# Substitutions in a nanobody against ribosomal protein uL29

The target is large ribosomal subunit protein uL29: MAILKASEIRELSVEEMKGKIAELKRELMKEGVNKSTGGAPSNPGKISETKRTIARILTIMKEKEAQAENA

The starting nanobody, numbered sequentially along its chain: QVQLQESGGGLVQAGGSLRLSCAASERGSSINALGWFRQAPGREREFLAQIRWFSENRYYAESVKDRTTISRDNAKNTVYLEMNNLNADDTGIYFCAASHSVSATSPDDVDYWGQGTQVTVSS

A model of the two together, with the target as the first chain:
């Protein structure tokens, strides 16, 4: 599965975090199109983990932005 | 399952350049780091360079960073290695490497290896 740990996400720059989110959203769009045309998702667990990973990245990115504003 | 295919190896003259390609069978969101290692006879695999599909950042081993360039073509799922000013110490098998981790600078962090392509530097 495409799981990134929080420690790995924190190694990325904010620009890299944005790039990874964009990549993950593209994967979700592909799965959504397949579902809409009557096809079964190729890996439902991957969809769930992808969404969770995006949320994790967004949370860490908000933390970094808040720290930068208070510095 | 990701399969990696290297190409571009062969015989090169000292002072020349090598340009290698690595085509990945798929990119998927689960592969984060791609890079190159090499292995001289009787030695361990040595990290050369790394890139991420979603990043503009490049990472190089200090010993080669002044003459090495890694790049990518996301549309072709291909990563390239260019190395200039070759010498006999550059002879070895060059491996493409991929990892689920965001860093693959150690062989232990690599999840997928290519079969390798021989580069031989002659005088």
């Amino acid at each position: 599965m495409a799981i990134l740990k929080a420690s790995e996400i924190r190694e990325l720059s904010v620009e890299e975090m944005k790039g990874k989110i964009a990549e993950l959203k593209r994967e979700l769009m592909k799965e959504g199109v397949n579902k809409s045309t009557g096809g079964a998702p190729s890996n439902p667990g991957k969809i769930s983990e992808t969404k969770r990973t995006i949320a994790r990245i967004l949370t860490i990115m908000k933390e970094k932005e808040a720290q930068a504003e208070n510095a | 399952q990701v399969q990696l295919q290297e190409s571009g190896g062969g015989l090169v003259q000292a002072g020349g350049s090598l340009r290698l390609s690595c085509a990945a069978s798929e990119r998927g969101s689960s592969i984060n780091a791609l890079g190159w290692f090499r292995q001289a006879p009787g030695r361990e695999r040595e990290f050369l360079a790394q890139i991420r599909w979603f990043s503009e950042n490049r990472y190089y081993a200090e010993s080669v960073k002044d003459r090495t360039t890694i790049s990518r073509d996301n549309a072709k799922n291909t990563v390239y290695l260019e190395m200039n000013n070759l010498n006999a110490d550059d002879t070895g098998i060059y491996f493409c490497a991929a990892s689920h981790s965001v860093s693959a600078t150690s062989p232990d962090d690599v999840d997928y290896w290519g079969q390798g392509t021989q580069v031989t530097v002659s005088s």

All structures and binding effects described here are inferred by computation, not measured.

## 1. S29I/S55G/S103R

From what the model says, S29I/S55G/S103R likely enhances binding. In the binder's CDR1, Ser29 offers only a backbone hydrogen bond to target Lys20. Ile29 keeps it and nestles against target Ile3, Glu23, Leu24, Glu27, Lys46 and Thr50, where the carbon-rich parts of even charged side chains can suit a hydrophobic partner. In CDR3, Arg103 forms a salt bridge with target Glu11, while in CDR2, Gly55 gives up serine's hydrogen bond to target Glu16. The new contacts plausibly outweigh that loss, and this candidate becomes the working design.

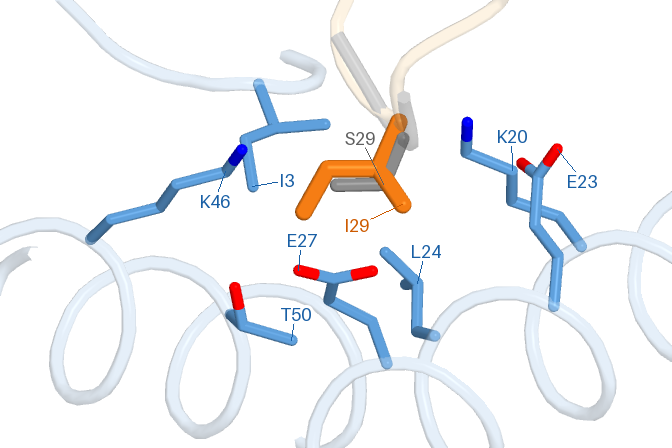
S29I, with the old side chain in gray, the new one in orange and target residues, including Ile3, Lys20 and Leu24, in blue. These views use one predicted model apiece and draw its polar contacts as dashes; only those that persist from model to model count as bonds in the text.

## 2. N57Y/V102Y

The N57Y/V102Y variant's predicted engagement with the target fades sharply. In the working design, Asn57 hydrogen-bonds to target Glu16, and Val102 sits against target Glu8, Glu11 and Leu12. The variant cannot be placed reliably on the target, so its contacts are unknown. Either tyrosine may be too bulky, and neither is kept.

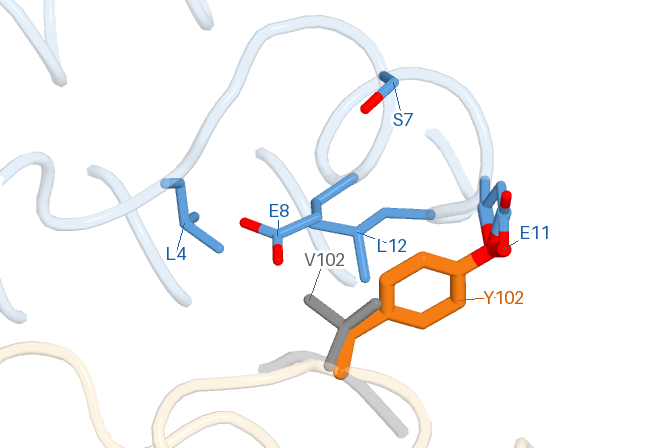
V102Y with target Leu4, Glu8, Glu11 and Leu12.

## 3. N32K/E56R

With N32K/E56R, the binder's predicted affinity falls steeply. Binder Asn32 normally touches target Leu4 and hydrogen-bonds to Lys20, so a lysine here could bring two positive charges together. Arg56 might seem a better neighbor for target Glu15 than Glu56 is, but no trustworthy complex emerges to test that idea. The working design stands.

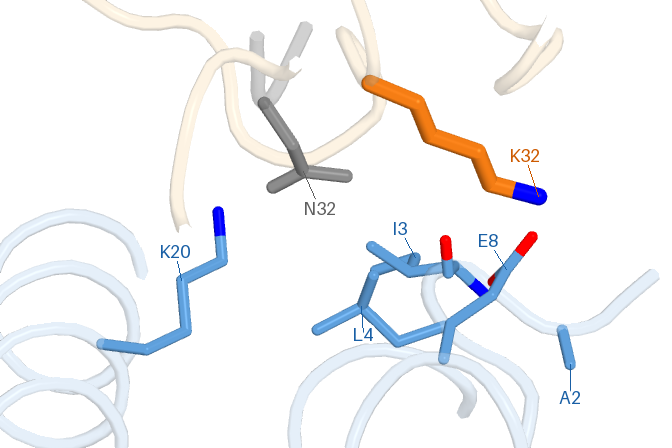
N32K with target Ile3, Leu4 and Lys20.

## 4. G28N/F54I

The G28N/F54I variant should bind less tightly than the working design. The binder's Phe54 ring spans target Leu12, Glu16, Gly19 and Lys20, whereas the shorter Ile54 misses Leu12. Asn28 finds no lasting partner, and binder Glu56 loses hold of target Glu15. A few contacts appear near the target's N-terminus, but apparently do not compensate. Both substitutions are dropped.

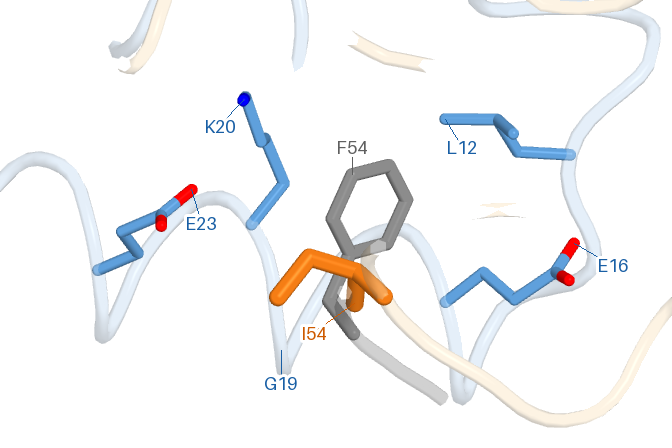
F54I with target Leu12, Glu16, Gly19 and Lys20.

## 5. S30Y/F54Y

The binder bearing S30Y/F54Y is predicted to engage the target much more tightly than the working design does. Ser30 has no stable partner, but Tyr30 lays its ring along target Met1, Ala2 and Ile3, a nonpolar stretch suited to an aromatic side chain. Binder Asn32 also gains a hydrogen bond to the Ile3 backbone. Tyr54 touches the same residues as Phe54, so any contribution from its hydroxyl is unexplained. Although binder Arg27 loses its salt bridge to target Glu23, and Ser101 its hydrogen bond to target Glu8, both tyrosines join the working design.

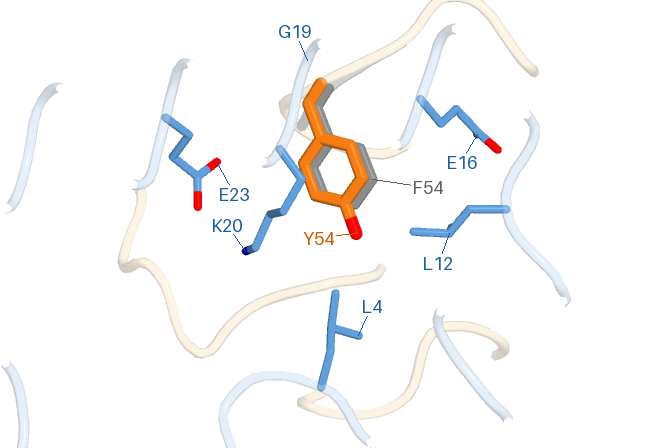
F54Y with target Leu12, Glu16, Gly19 and Lys20.

## 6. Y54F/N57T

Here's what Y54F/N57T does to this binder: it greatly lowers predicted affinity. Phe54 no longer reaches target Gly19, and binder Glu56 loses its backbone hydrogen bond to target Glu15. Thr57 still hydrogen-bonds to target Glu16, and binder Arg52 even gains a salt bridge with Glu11. The contacts hardly account for so large a drop, and the pair is set aside.

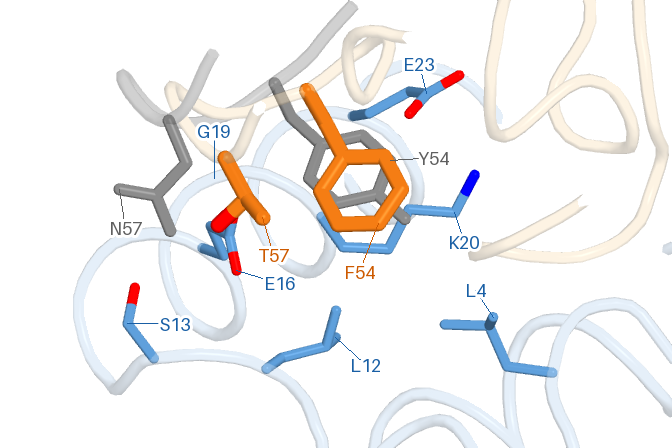
Y54F/N57T with target Leu12, Glu16, Gly19 and Lys20.

## 7. Y54V/N57P

According to the model, Y54V/N57P likely diminishes binding greatly. Val54 retains target Glu16 and Gly19 but loses Leu12 and Lys20, as might be expected when a small side chain replaces a ring. Pro57 still touches Glu16, yet proline has no hydrogen-bond donor to offer it. The binder's CDR2 seems to lose both coverage and polar anchoring, and the working design is unchanged.

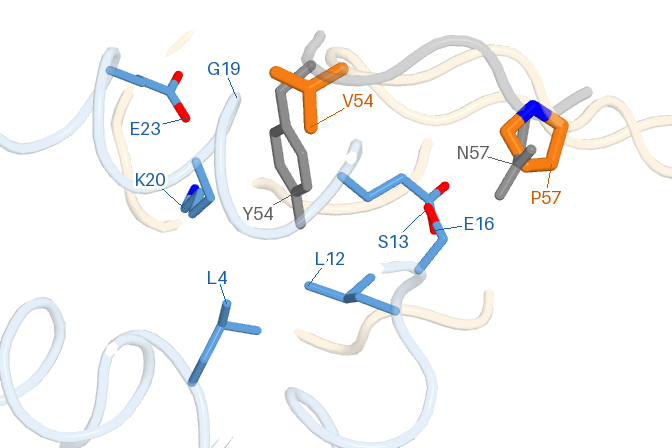
Y54V/N57P with target Leu12, Glu16, Gly19 and Lys20.

## 8. I29R/E56N/N57H

The I29R/E56N/N57H variant's engagement with the target likely fades a great deal. Arg29 forms salt bridges with target Glu27 and Glu31 and a hydrogen bond to Thr50, but it abandons Glu23 and Leu24 and brings its charge near Lys46. Asn56 hydrogen-bonds to target Glu15 without glutamate's repulsion, while His57 only grazes Glu16. The new polar contacts may not repay the lost packing and the lost Asn57 hydrogen bond. None of the three is kept.

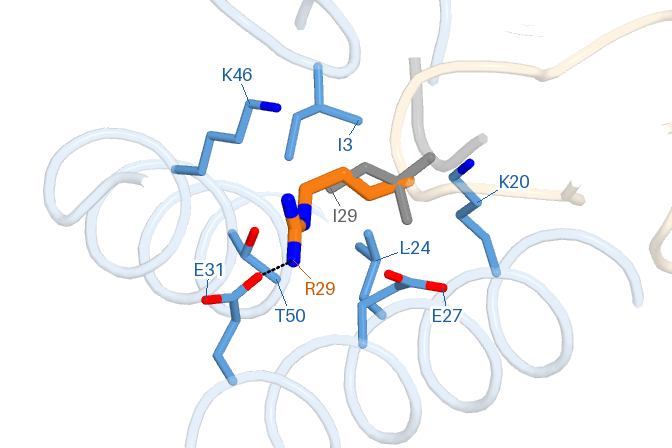
I29R with target Leu24, Glu27, Glu31, Lys46 and Thr50.

## 9. Y54F/V102N/R103E

With Y54F/V102N/R103E, computed affinity falls dramatically. The model settles on no dependable arrangement, so only the old contacts can guide us. Glu103 puts a negative charge where Arg103 pairs with target Glu11, Asn102 puts a polar group where valine meets target Leu12, and Phe54 removes a hydroxyl. Any of these could contribute, and all are discarded.

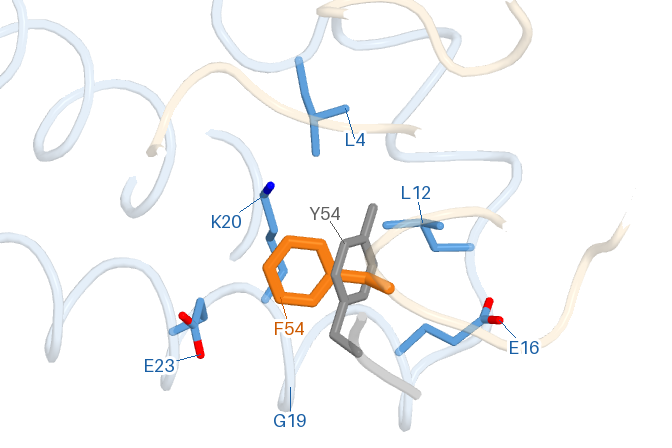
Y54F with target Leu12, Glu16, Gly19 and Lys20.

## 10. I29V/V102I

The I29V/V102I variant should bind more tightly than the working design. Val29 lets go of target Lys46 but keeps Ile3, Glu23, Leu24, Glu27 and the backbone hydrogen bond to Lys20. Ile102 covers target Glu8, Glu11 and Leu12 as valine does, and adds a backbone hydrogen bond to Glu8. Binder Tyr30 also gains a hydrogen bond to the backbone of target Met1. Both positions stay branched and hydrophobic, and the small size adjustments may seat the loops better. This becomes the working design.

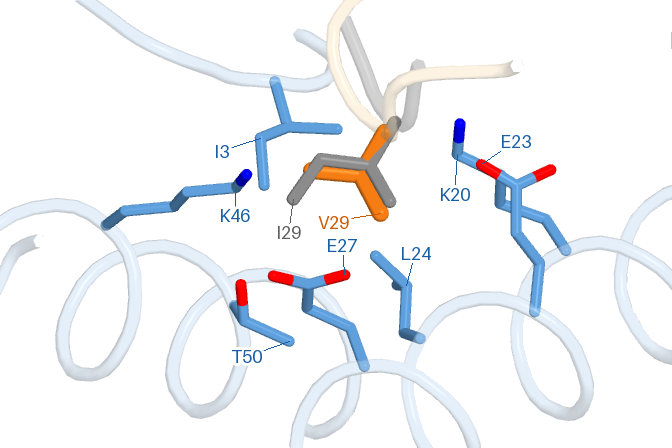
I29V with target Ile3, Lys20, Leu24, Glu27 and Lys46.

## 11. G55Y/N57D/R103N

The binder bearing G55Y/N57D/R103N is expected to engage the target far less tightly than the working design does. Asp57 replaces a hydrogen bond to target Glu16 with a neighboring negative charge, and Asn103 merely brushes target Glu11, forfeiting the salt bridge. Tyr55 leans on Glu16, but binder Arg52 and Tyr54 both lose target Leu12. Poorer charge pairing and lost packing are plausible causes, and the candidate is dropped.

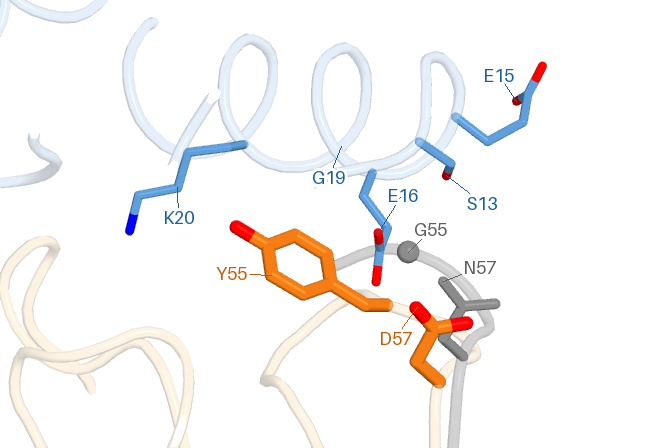
G55Y/N57D with target Glu15, Glu16, Gly19 and Lys20.

## 12. Y30K/N57D/I102E

In the model, here's what Y30K/N57D/I102E does: it lowers affinity drastically. No credible binding geometry is found. Lys30 removes the ring that covers the target's N-terminus, Asp57 puts an acid at the position facing target Glu16, and Glu102 puts another at the position facing Glu8 and Glu11. Repulsion is a reasonable suspicion, and the working design stays.

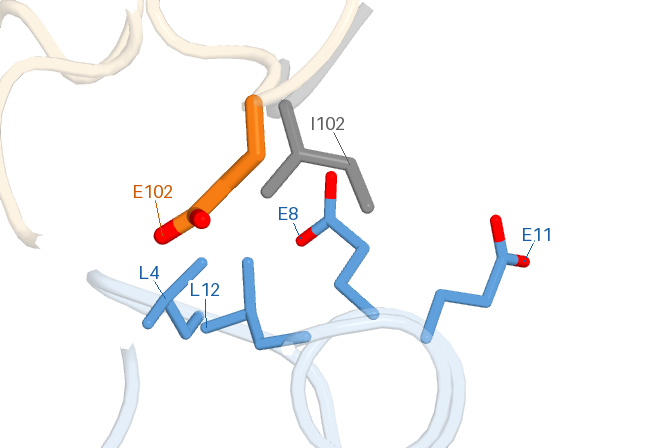
I102E with target Glu8, Glu11 and Leu12, the variant overlaid on the earlier design's pose.

## 13. Y30W/Y59E/I102F

From what the model says, Y30W/Y59E/I102F likely weakens binding severely. Again the complex is too uncertain to read. Trp30 and Phe102 are larger than the residues they replace, and Glu59 adds an acid where Tyr59 skims target Glu16. As tyrosine at binder position 102 also accompanies a large predicted loss, that site may lack room for a ring. Nothing is carried forward.

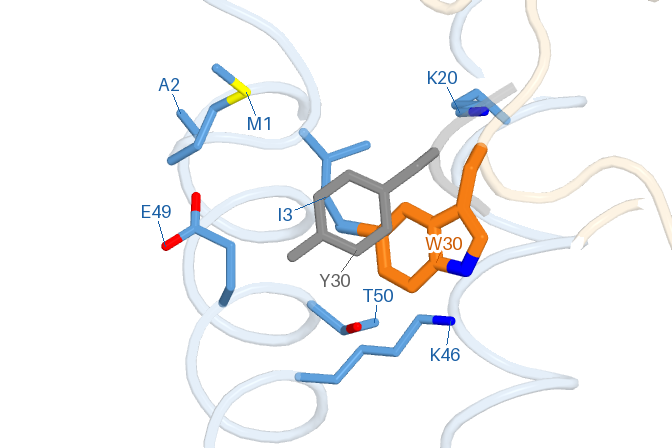
Y30W with target Met1, Ala2, Ile3 and Lys46.

## 14. G55S/N57R

The G55S/N57R variant's modelled engagement with the target fades substantially. Arginine looks like a natural partner for target Glu16, yet Arg57 makes no persistent contact. Ser55 touches Glu16, while binder Arg52 and Tyr54 lose target Leu12 and Tyr54 picks up Glu23, suggesting that CDR2 shifts. A complementary charge seems of little use unless it is positioned to pair. Gly55 and Asn57 remain.

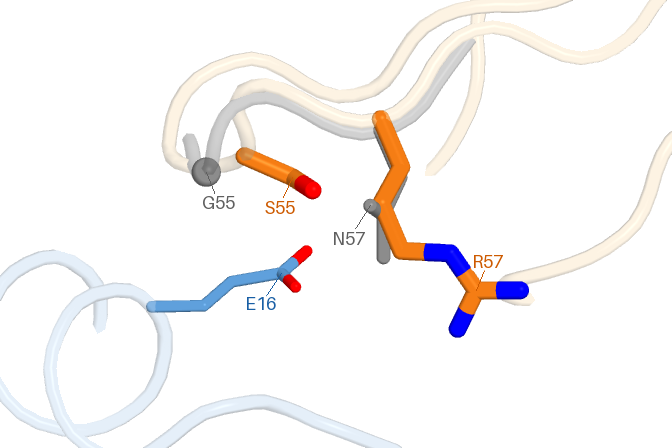
G55S/N57R with target Glu16, the old binder overlaid on the new pose.

## 15. Y30F/E56D

With Y30F/E56D, predicted affinity falls. Phe30 still covers target Met1, Ala2 and Ile3 and also reaches Lys46, but it has no hydroxyl to bond with the Met1 backbone. The shorter Asp56 stays close to the negative charge of target Glu15 while losing the packing and backbone hydrogen bond that Glu56 provides. Either loss could explain the decline, and neither substitution is adopted.

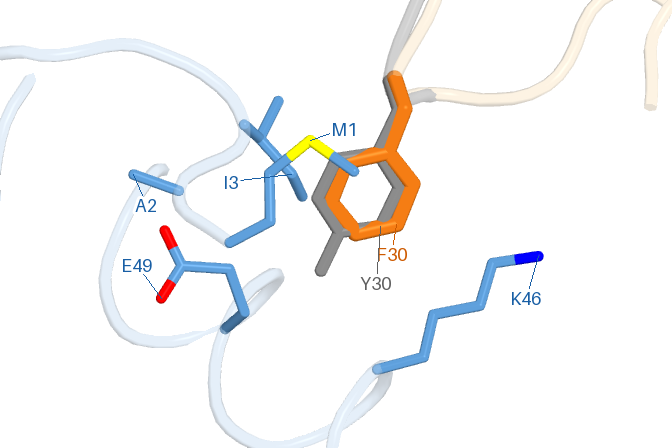
Y30F with target Met1, Ala2, Ile3 and Lys46.

## 16. Y30V/Y59N/I102N

The Y30V/Y59N/I102N variant should bind far less tightly than the working design. Its placement on the target is unresolved. Val30 is probably too small to cover target Met1 through Ile3, and Asn102 offers target Leu12 a polar group in place of a hydrocarbon. Tyr59 has only a marginal contact to lose, though its replacement cannot be cleared of blame. The working design is retained.

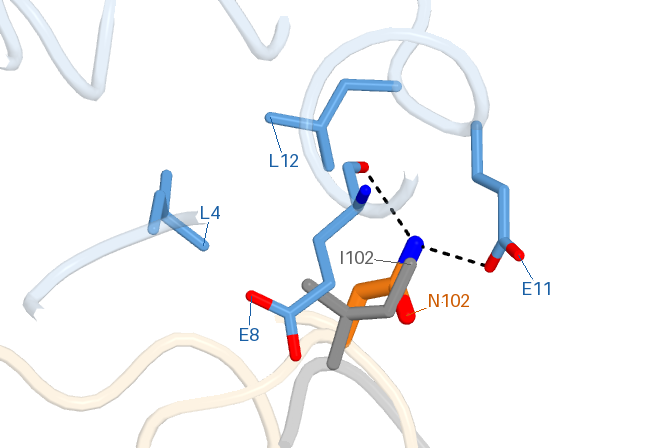
I102N with target Leu4, Glu8, Glu11 and Leu12.

## 17. V29I/Y54F

The binder bearing V29I/Y54F is predicted to engage the target much less tightly than the working design does. Ile29 regains target Lys46, Phe54 touches the same residues as Tyr54, and binder Tyr30 loses its hydrogen bond to target Met1. These modest changes leave the size of the drop unexplained. Every candidate that replaces Tyr54 fares poorly, which hints that its hydroxyl matters, although none changes that residue alone. Both substitutions are rejected.

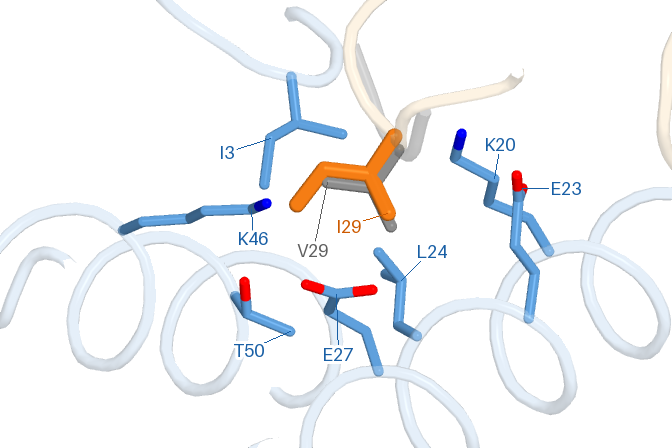
V29I with target Ile3, Lys20, Leu24, Glu27 and Lys46.

## The resulting design

The best design overall is candidate 10, which carries S29V/S30Y/F54Y/S55G/V102I/S103R relative to the start. It is predicted to bind far more tightly than the starting nanobody, and its interface is modelled with confidence.

Its sequence: QVQLQESGGGLVQAGGSLRLSCAASERGVYINALGWFRQAPGREREFLAQIRWYGENRYYAESVKDRTTISRDNAKNTVYLEMNNLNADDTGIYFCAASHSIRATSPDDVDYWGQGTQVTVSS

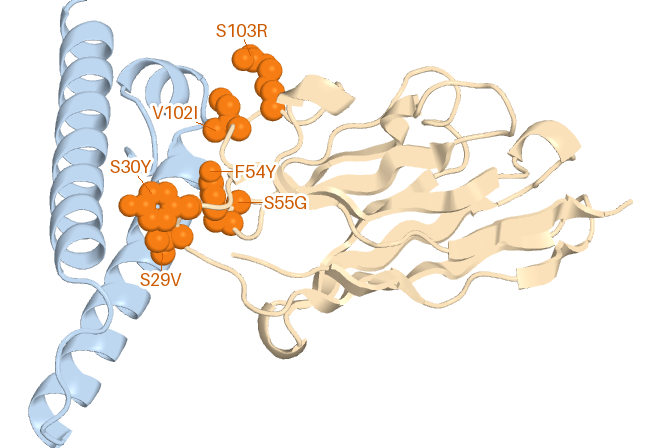
The final complex, with the target in pale blue, the binder in pale orange and side chains that differ from the start as orange spheres.

## What this target wants from a binder

Because every candidate combines substitutions, these preferences are inferences from patterns in the predictions.

In CDR1, the predictions favor a branched hydrophobic residue at position 29, with valine in the best design, against target Ile3 and Leu24. Tyrosine at 30 covers the target's N-terminus and hydrogen-bonds to it, while Asn32 links to the Ile3 backbone and Lys20.

In CDR2, they favor tyrosine at 54, spanning target Leu12 to Lys20, and glycine at 55. Arg52 and Asn57 serve target Glu16 with a salt bridge and a hydrogen bond. Glu56 is worth keeping despite its acidic neighbor, target Glu15, perhaps for its packing and backbone hydrogen bond.

In CDR3, they favor isoleucine, or else valine, at 102 against target Glu8, Glu11 and Leu12, and arginine at 103 to pair with Glu11.

The predictions discourage aromatic or polar residues at 102, replacing Tyr30, Tyr54 or Asn57, and adding acids opposite the target's glutamates. Positive charge is no general remedy, since candidates with arginine at 29, 56 or 57 all lose much predicted affinity. The model prefers close-fitting nonpolar contacts supported by well-placed hydrogen bonds and salt bridges.